# Designing a minibinder for a DUF952 protein

The target was a DUF952 domain-containing protein from Euzebya.

Target sequence: MTAGPVIVHVIGRDEWAAVADVLAPASLEVEGFVHCADPDQVAGVIERYYADRDDLLLLQIDVGRVEAPIVREDTTGRGEAFPHVYGPIPRAAVVDVTPA

Starting binder: QEWEMEVLEEFKVKSREEARILREEYIKLLKKLNNDGILYYVIIYRNKDGEIYLRIRKFRLLR

Here is the predicted structure of the unmutated complex.
Amino acid sequence: MTAGPVIVHVIGRDEWAAVADVLAPASLEVEGFVHCADPDQVAGVIERYYADRDDLLLLQIDVGRVEAPIVREDTTGRGEAFPHVYGPIPRAAVVDVTPA
Amino acid sequence: QEWEMEVLEEFKVKSREEARILREEYIKLLKKLNNDGILYYVIIYRNKDGEIYLRIRKFRLLR
């Protein structure tokens, strides 16, 4: 049982295998942030964005180990705010990896 | 790490395509201003009415 707050990043198995020291998905360059979700949002994210994938992992990220700014915001207008990380996430901040 | 966030500017754009083009132009200009402890970002967002905006942010690291 982890004590600190966590956020979740959804990633493919092959992409995770290629991560070395930092997690820096393409969205960081293309959109300016890493997409994350609070734990209770994960099921909705998978259904909305990843319904046809069977190669996904859930990365549990310890917020206390993230140095970049985290902003919870609704960028789609749907009324739901998600945590966005405005910078790379140290691999060491990933405290658990589970199949989605 | 704690960050102070400031919204420098936000404005409505007519379409997502226009937003993407303008974001790229702002990023080219703002890259020159990034440094240790100061980060500039430009994002595209929709408000609750579906209107598309650009938002320019500055993050300052609090130490």

Nothing was measured in the laboratory: all structures and effects on binding are a model's predictions.

## The binder's first and second strands

The first variant, Arg46→Ser in the binder's second strand, ranked lower than the starting design. Arg46 had made a backbone-to-backbone hydrogen bond with target Thr75, whereas the variant could not be placed reliably on the target. Serine has the same backbone groups, so that bond alone did not explain the result.

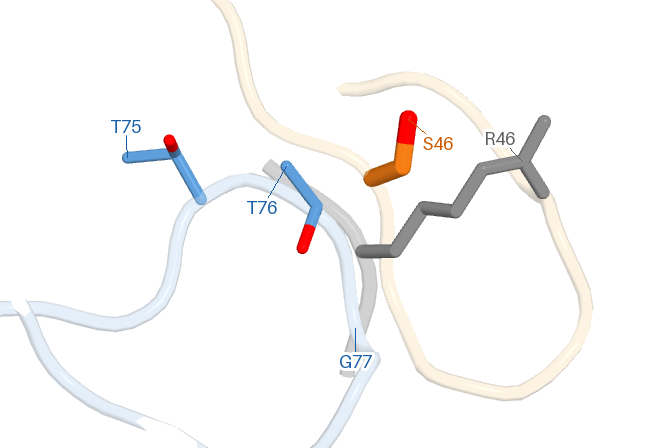
Arg46→Ser near target Thr75, Thr76 and Gly77, with the old side chain gray, the new one orange and target residues blue. The close-ups each come from a single predicted structure, whose polar contacts are dashed; the text counts only contacts that most of the models share.

Trp3→Tyr, in the first strand, also ranked lower. Tryptophan had hydrogen-bonded to the backbone of target Glu67 and lain against Ala68 and Pro69. With tyrosine, the binding arrangement became uncertain. Its smaller ring and differently placed donor may have suited that surface less well.

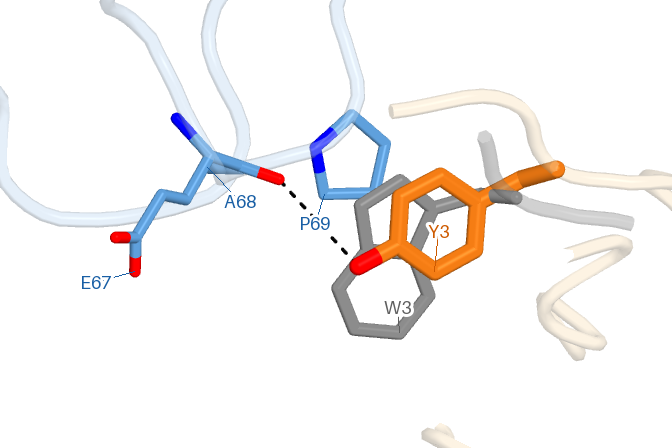
Trp3→Tyr beside target Glu67, Ala68 and Pro69.

With Tyr41→Arg in the second strand, predicted affinity was much higher, and this became the best design so far. Tyrosine had touched target Gly32 and Tyr86 and hydrogen-bonded to the latter's backbone; arginine kept only the packing against Tyr86. Elsewhere, binder Arg23 gained a hydrogen bond to the backbone of target Glu29, and binder Arg55 a salt bridge with target Glu73. Added positive charge plausibly suited this acidic surface, and the new neighboring contacts may have helped.

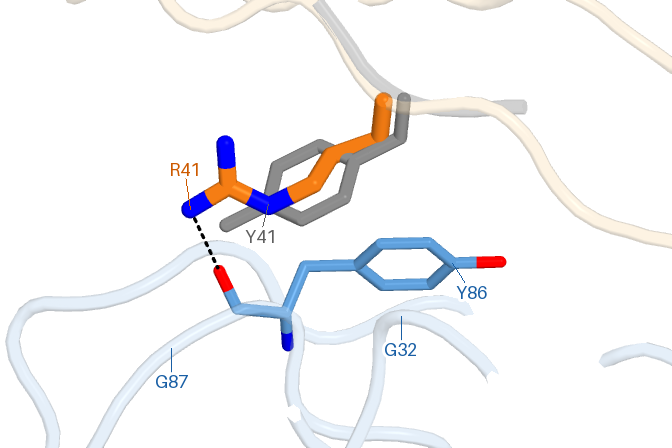
Tyr41→Arg with target Gly32, Tyr86 and Gly87.

Ile43→Pro and Tyr45→Phe, together in the same strand, were predicted to bind far more weakly and were dropped. Proline still met target Phe33 and Tyr86, and phenylalanine extended tyrosine's contact with target Thr75 to Glu73 and Asp74. Binder Arg16 gained a salt bridge to target Glu31, but the binder's Arg55 lost its bridge to Glu73 and its Arg57 stopped hydrogen-bonding to Tyr86. Proline lacks a backbone NH and may have distorted the strand, though neither mutation was tested alone.

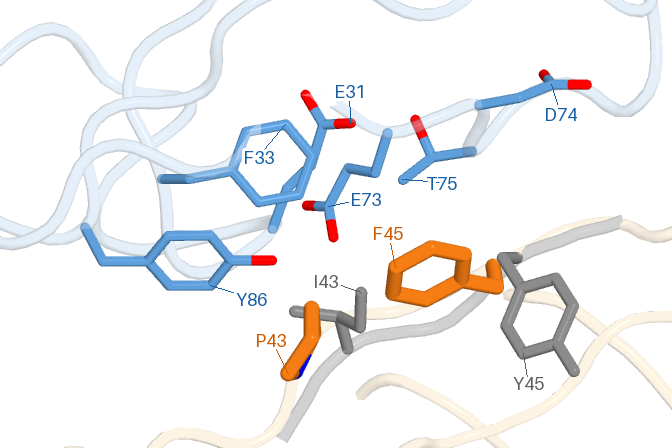
Ile43→Pro and Tyr45→Phe with target Glu31, Phe33, Glu73, Asp74, Thr75 and Tyr86.

## The N-terminus and the face of the sheet

Gln1→Arg with Ile44→Val ranked higher, and both were carried forward. The binder's first residue rested against target Glu67 before and after, while position 44, in the second strand, only grazed target Thr75 in either form. A positive side chain near glutamate could have helped, but the variant did not separate the two mutations.

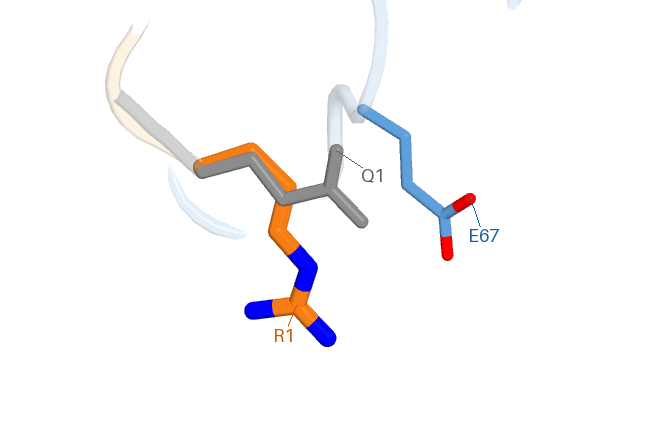
Gln1→Arg beside target Glu67.

Arg46→Trp left predicted affinity about the same and was not kept. By now binder position 46 made backbone hydrogen bonds with target Thr75 and Gly77 and leaned on Thr76, and tryptophan preserved all of this. Positive charge seemed dispensable here. Given the serine result, a large side chain may have been what supported the strand.

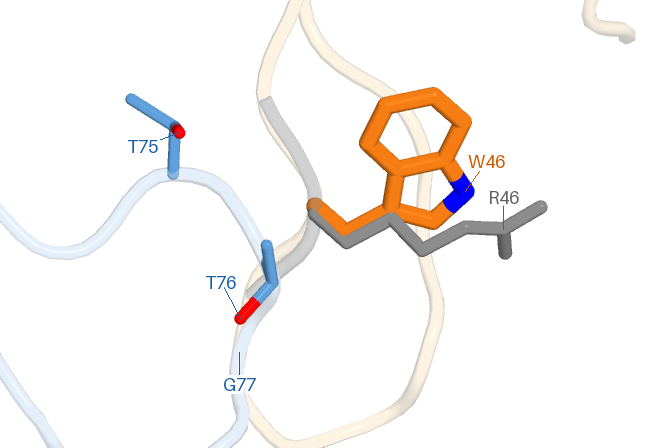
Arg46→Trp alongside target Thr75, Thr76 and Gly77.

The variant combining Arg1→Asn and Ile43→Phe ranked far lower and was discarded. Arginine had touched target Glu67, and isoleucine target Phe33 and Tyr86; afterward, no dependable complex was predicted. Lost charge, a poorly fitting ring or both could have been responsible.

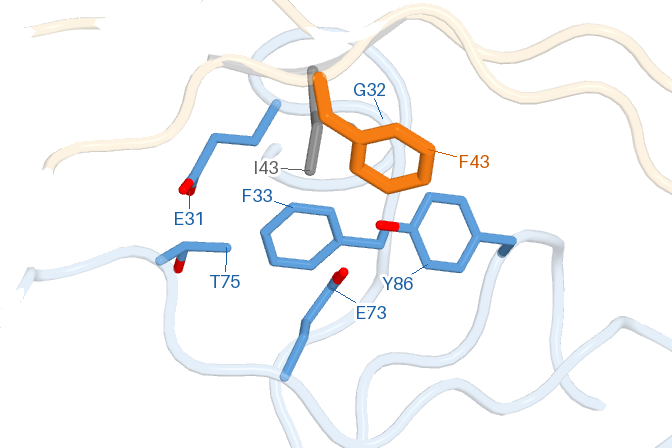
Ile43→Phe laid onto the earlier design's pose, among target Glu31, Gly32, Phe33, Glu73, Thr75 and Tyr86.

Met5→Glu, in the first strand, ranked about level with the best design so far, which stayed unchanged. Both side chains touched target Val71. Glutamate's methylene groups may have supplied enough nonpolar surface for this contact.

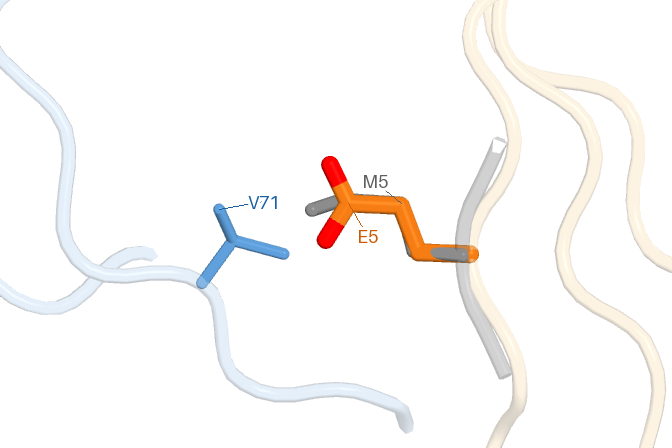
Met5→Glu next to target Val71.

For Phe59→Ala, in the third strand, predicted affinity was far lower. The phenyl ring had spanned target Pro69, Val71 and Tyr86, and without it the binder found no convincing position. A methyl group presumably left this hydrophobic patch largely uncovered.

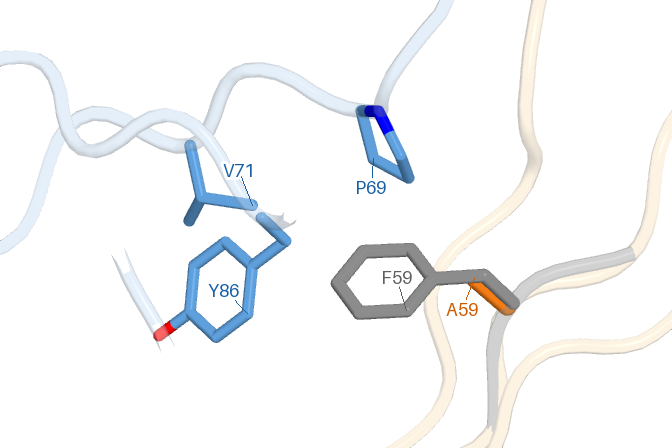
Phe59→Ala superimposed on the earlier design's pose, with target Pro69, Val71 and Tyr86.

## The target's loop at Thr76 and helix at Glu29

Asn47→His, at the end of the binder's second strand, was predicted to bind more tightly and became the best design so far. Asparagine had only brushed target Gly77, whereas histidine settled against Thr76 and Gly77. Binder Val44 and Lys48 gained backbone hydrogen bonds with target Glu31 and Thr76, respectively, and binder Ile43 reached target Gly32. In exchange, binder Trp3 let go of target Glu67 and Ala68, and binder Arg23 lost a hydrogen bond to target Val30. The flat ring may have seated the strand more closely against the target.

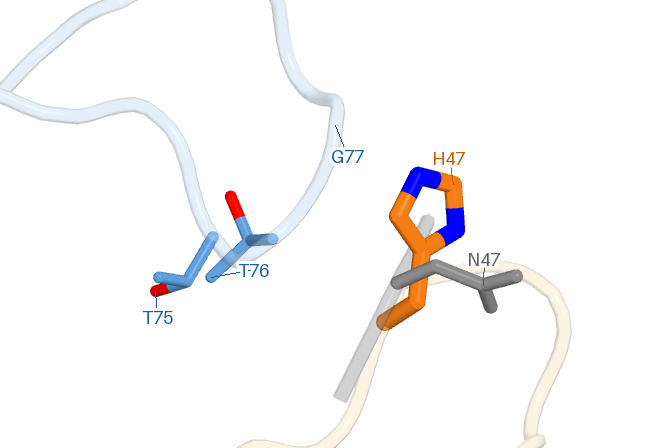
Asn47→His near target Thr75, Thr76 and Gly77, with the old binder laid onto the new pose.

Lys48→Ser with Arg55→His ranked lower, so neither was retained. Lysine, in a binder loop, had packed against target Gly77 and Arg78 and hydrogen-bonded to the Gly77 backbone; serine bonded only to Thr76. In the third strand, arginine's salt bridge with target Glu73 gave way to a histidine with no lasting contact. Binder Met5 also left target Val71. Both mutations removed reach and positive charge, and either could have caused the decline.

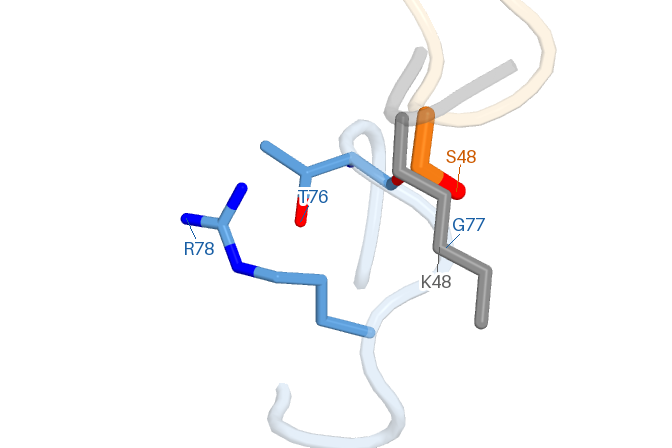
Lys48→Ser with target Thr76, Gly77 and Arg78.

With Arg23→Tyr in the binder's helix, binding was predicted to be much weaker. Tyrosine kept arginine's hydrogen bond to the backbone of target Glu29, added one to Gly32, and touched Val30 and Glu31. Binder Trp3 regained its earlier contacts, but the binder's Ile43, Val44 and His47 lost theirs with target Gly32, Glu31 and Thr76, respectively. The ring may have displaced the second strand, while also removing a charge suited to the nearby glutamates. More contacts at one residue did not make a better interface.

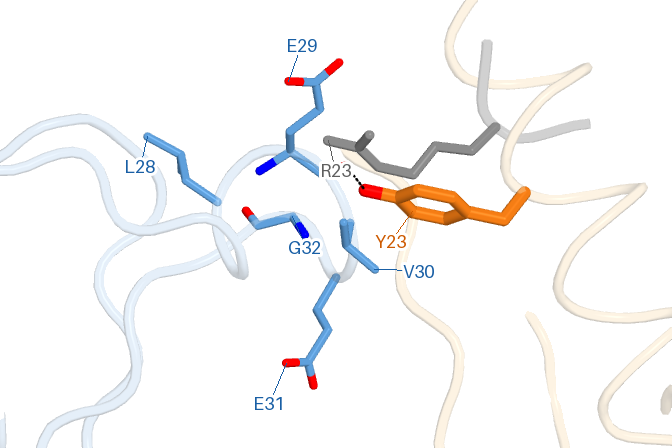
Arg23→Tyr against target Leu28, Glu29, Val30, Glu31 and Gly32.

## Around target Glu67 and Tyr86

Arg1→Glu ranked far lower than the best design so far. Arginine had rested on target Glu67, while glutamate made no persistent contact with the target. Repulsion between like charges was a likely reason, consistent with the earlier variants at this position.

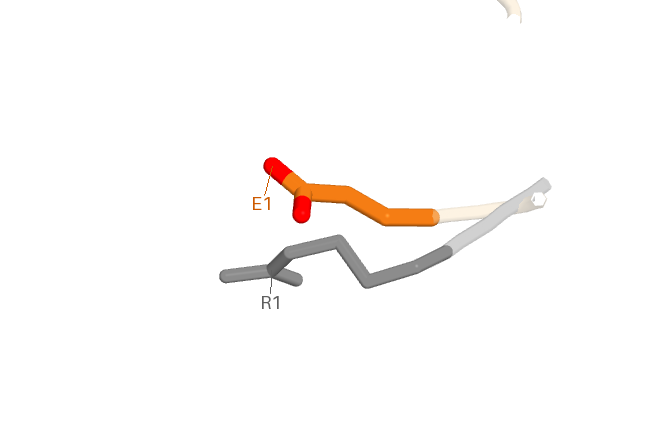
Arg1→Glu, with the old binder laid onto the new pose and no target residue near enough to be drawn.

For Arg41→His with Arg46→Leu, predicted affinity was again much lower. Binder Arg41 had by this stage hydrogen-bonded to the backbone of target Tyr86; histidine bonded to the Glu31 backbone instead, while touching Gly32 and Tyr86. Leucine made backbone bonds with target Thr75 and Gly77, where Arg46 had been only marginally engaged. Among other shifts, binder Met5 left target Val71 and binder Ile43 left target Gly32. Since position 46 had tolerated tryptophan, losing Arg41 was the likelier cause, although this was not isolated.

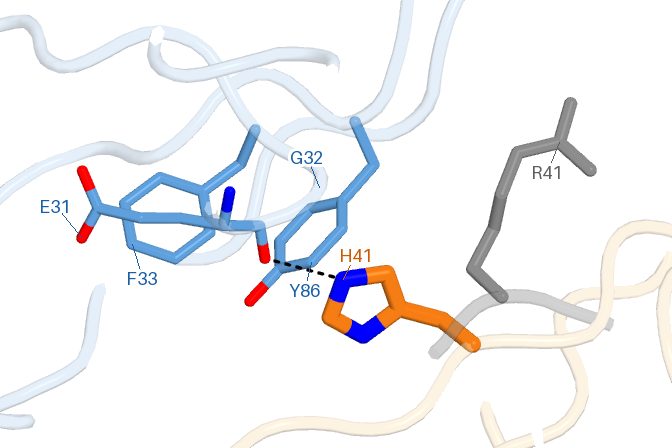
Arg41→His with target Glu31, Gly32, Phe33 and Tyr86.

Arg23→Met with Ile43→Tyr was predicted to bind more weakly and was set aside. Methionine touched target Glu31 but could not replace arginine's hydrogen bond to Glu29. Tyrosine kept isoleucine's contacts with target Gly32, Phe33 and Tyr86 and added Thr75. Despite some gains elsewhere, binder His47 came away from target Thr76 and Gly77, and binder Lys48 lost its backbone bond to Thr76. Either the lost charge or the added bulk might have shifted the strand.

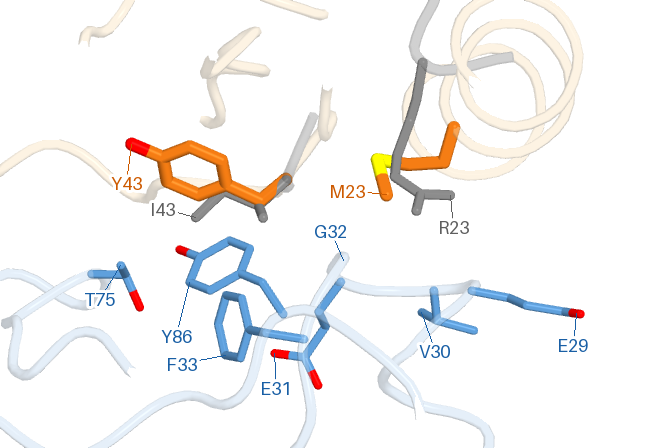
Ile43→Tyr and Arg23→Met with target Glu29, Val30, Glu31, Gly32, Phe33, Thr75 and Tyr86.

Phe59→Ile ranked much lower. Isoleucine still reached target Pro69 and Tyr86 but missed Val71, and binder Leu39 lost contact with Pro69. Together with the alanine variant, this suggested that the patch needed a broad ring as well as hydrophobicity.

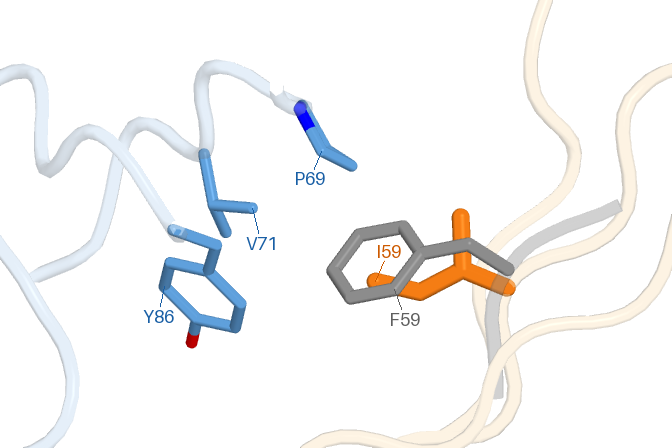
Phe59→Ile facing target Pro69, Val71 and Tyr86.

With Ile43→His, predicted affinity was far lower. Isoleucine had nestled against target Gly32, Phe33 and Tyr86, whereas the histidine variant had no well-defined placement. A branched aliphatic side chain probably fitted this site and its strand better than any of the rings tried.

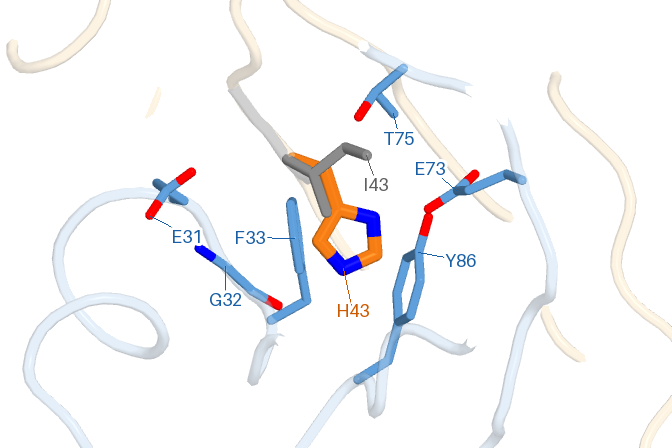
Ile43→His laid onto the earlier design's pose, among target Glu31, Gly32, Phe33, Glu73, Thr75 and Tyr86.

## What the target favored

The best design overall carried Gln1→Arg, Tyr41→Arg, Ile44→Val and Asn47→His. It ranked far higher than the starting design, and its interface was predicted with confidence.

Final binder: REWEMEVLEEFKVKSREEARILREEYIKLLKKLNNDGILYRVIVYRHKDGEIYLRIRKFRLLR

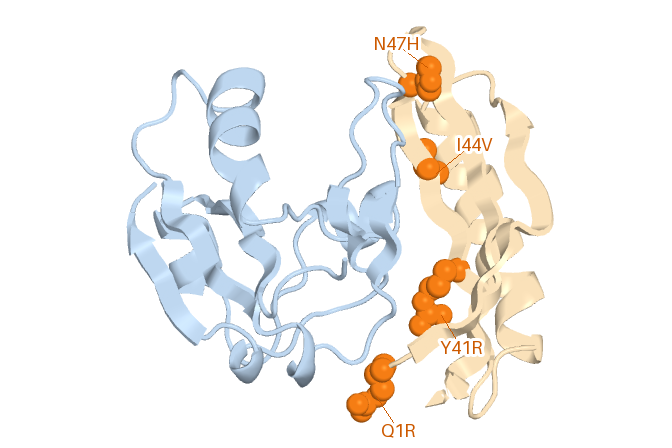
The whole final complex, with the target pale blue, the binder pale orange and side chains that differ from the start as orange spheres.

The predictions favored a nonpolar core, with binder Phe59 covering target Pro69, Val71 and Tyr86, and binder Ile43 against target Gly32, Phe33 and Tyr86. Tryptophan was preferred to tyrosine at binder position 3, and histidine to asparagine at position 47, beside target Thr76 and Gly77.

Around that core, they favored arginine at binder positions 1, 23 and 41, facing target Glu67, Glu29 and Tyr86, respectively. The binder's Arg55 and Arg57 formed salt bridges with target Glu73, and its Lys48 held the Thr76 loop, though none was tested alone. Binder position 5 tolerated glutamate, and position 46 tolerated tryptophan.

The predictions argued against negative charge at binder position 1, smaller side chains at 59, serine at 46, and rings at 23 or 43, where a mutation could add local contacts while the second strand lost its hold elsewhere.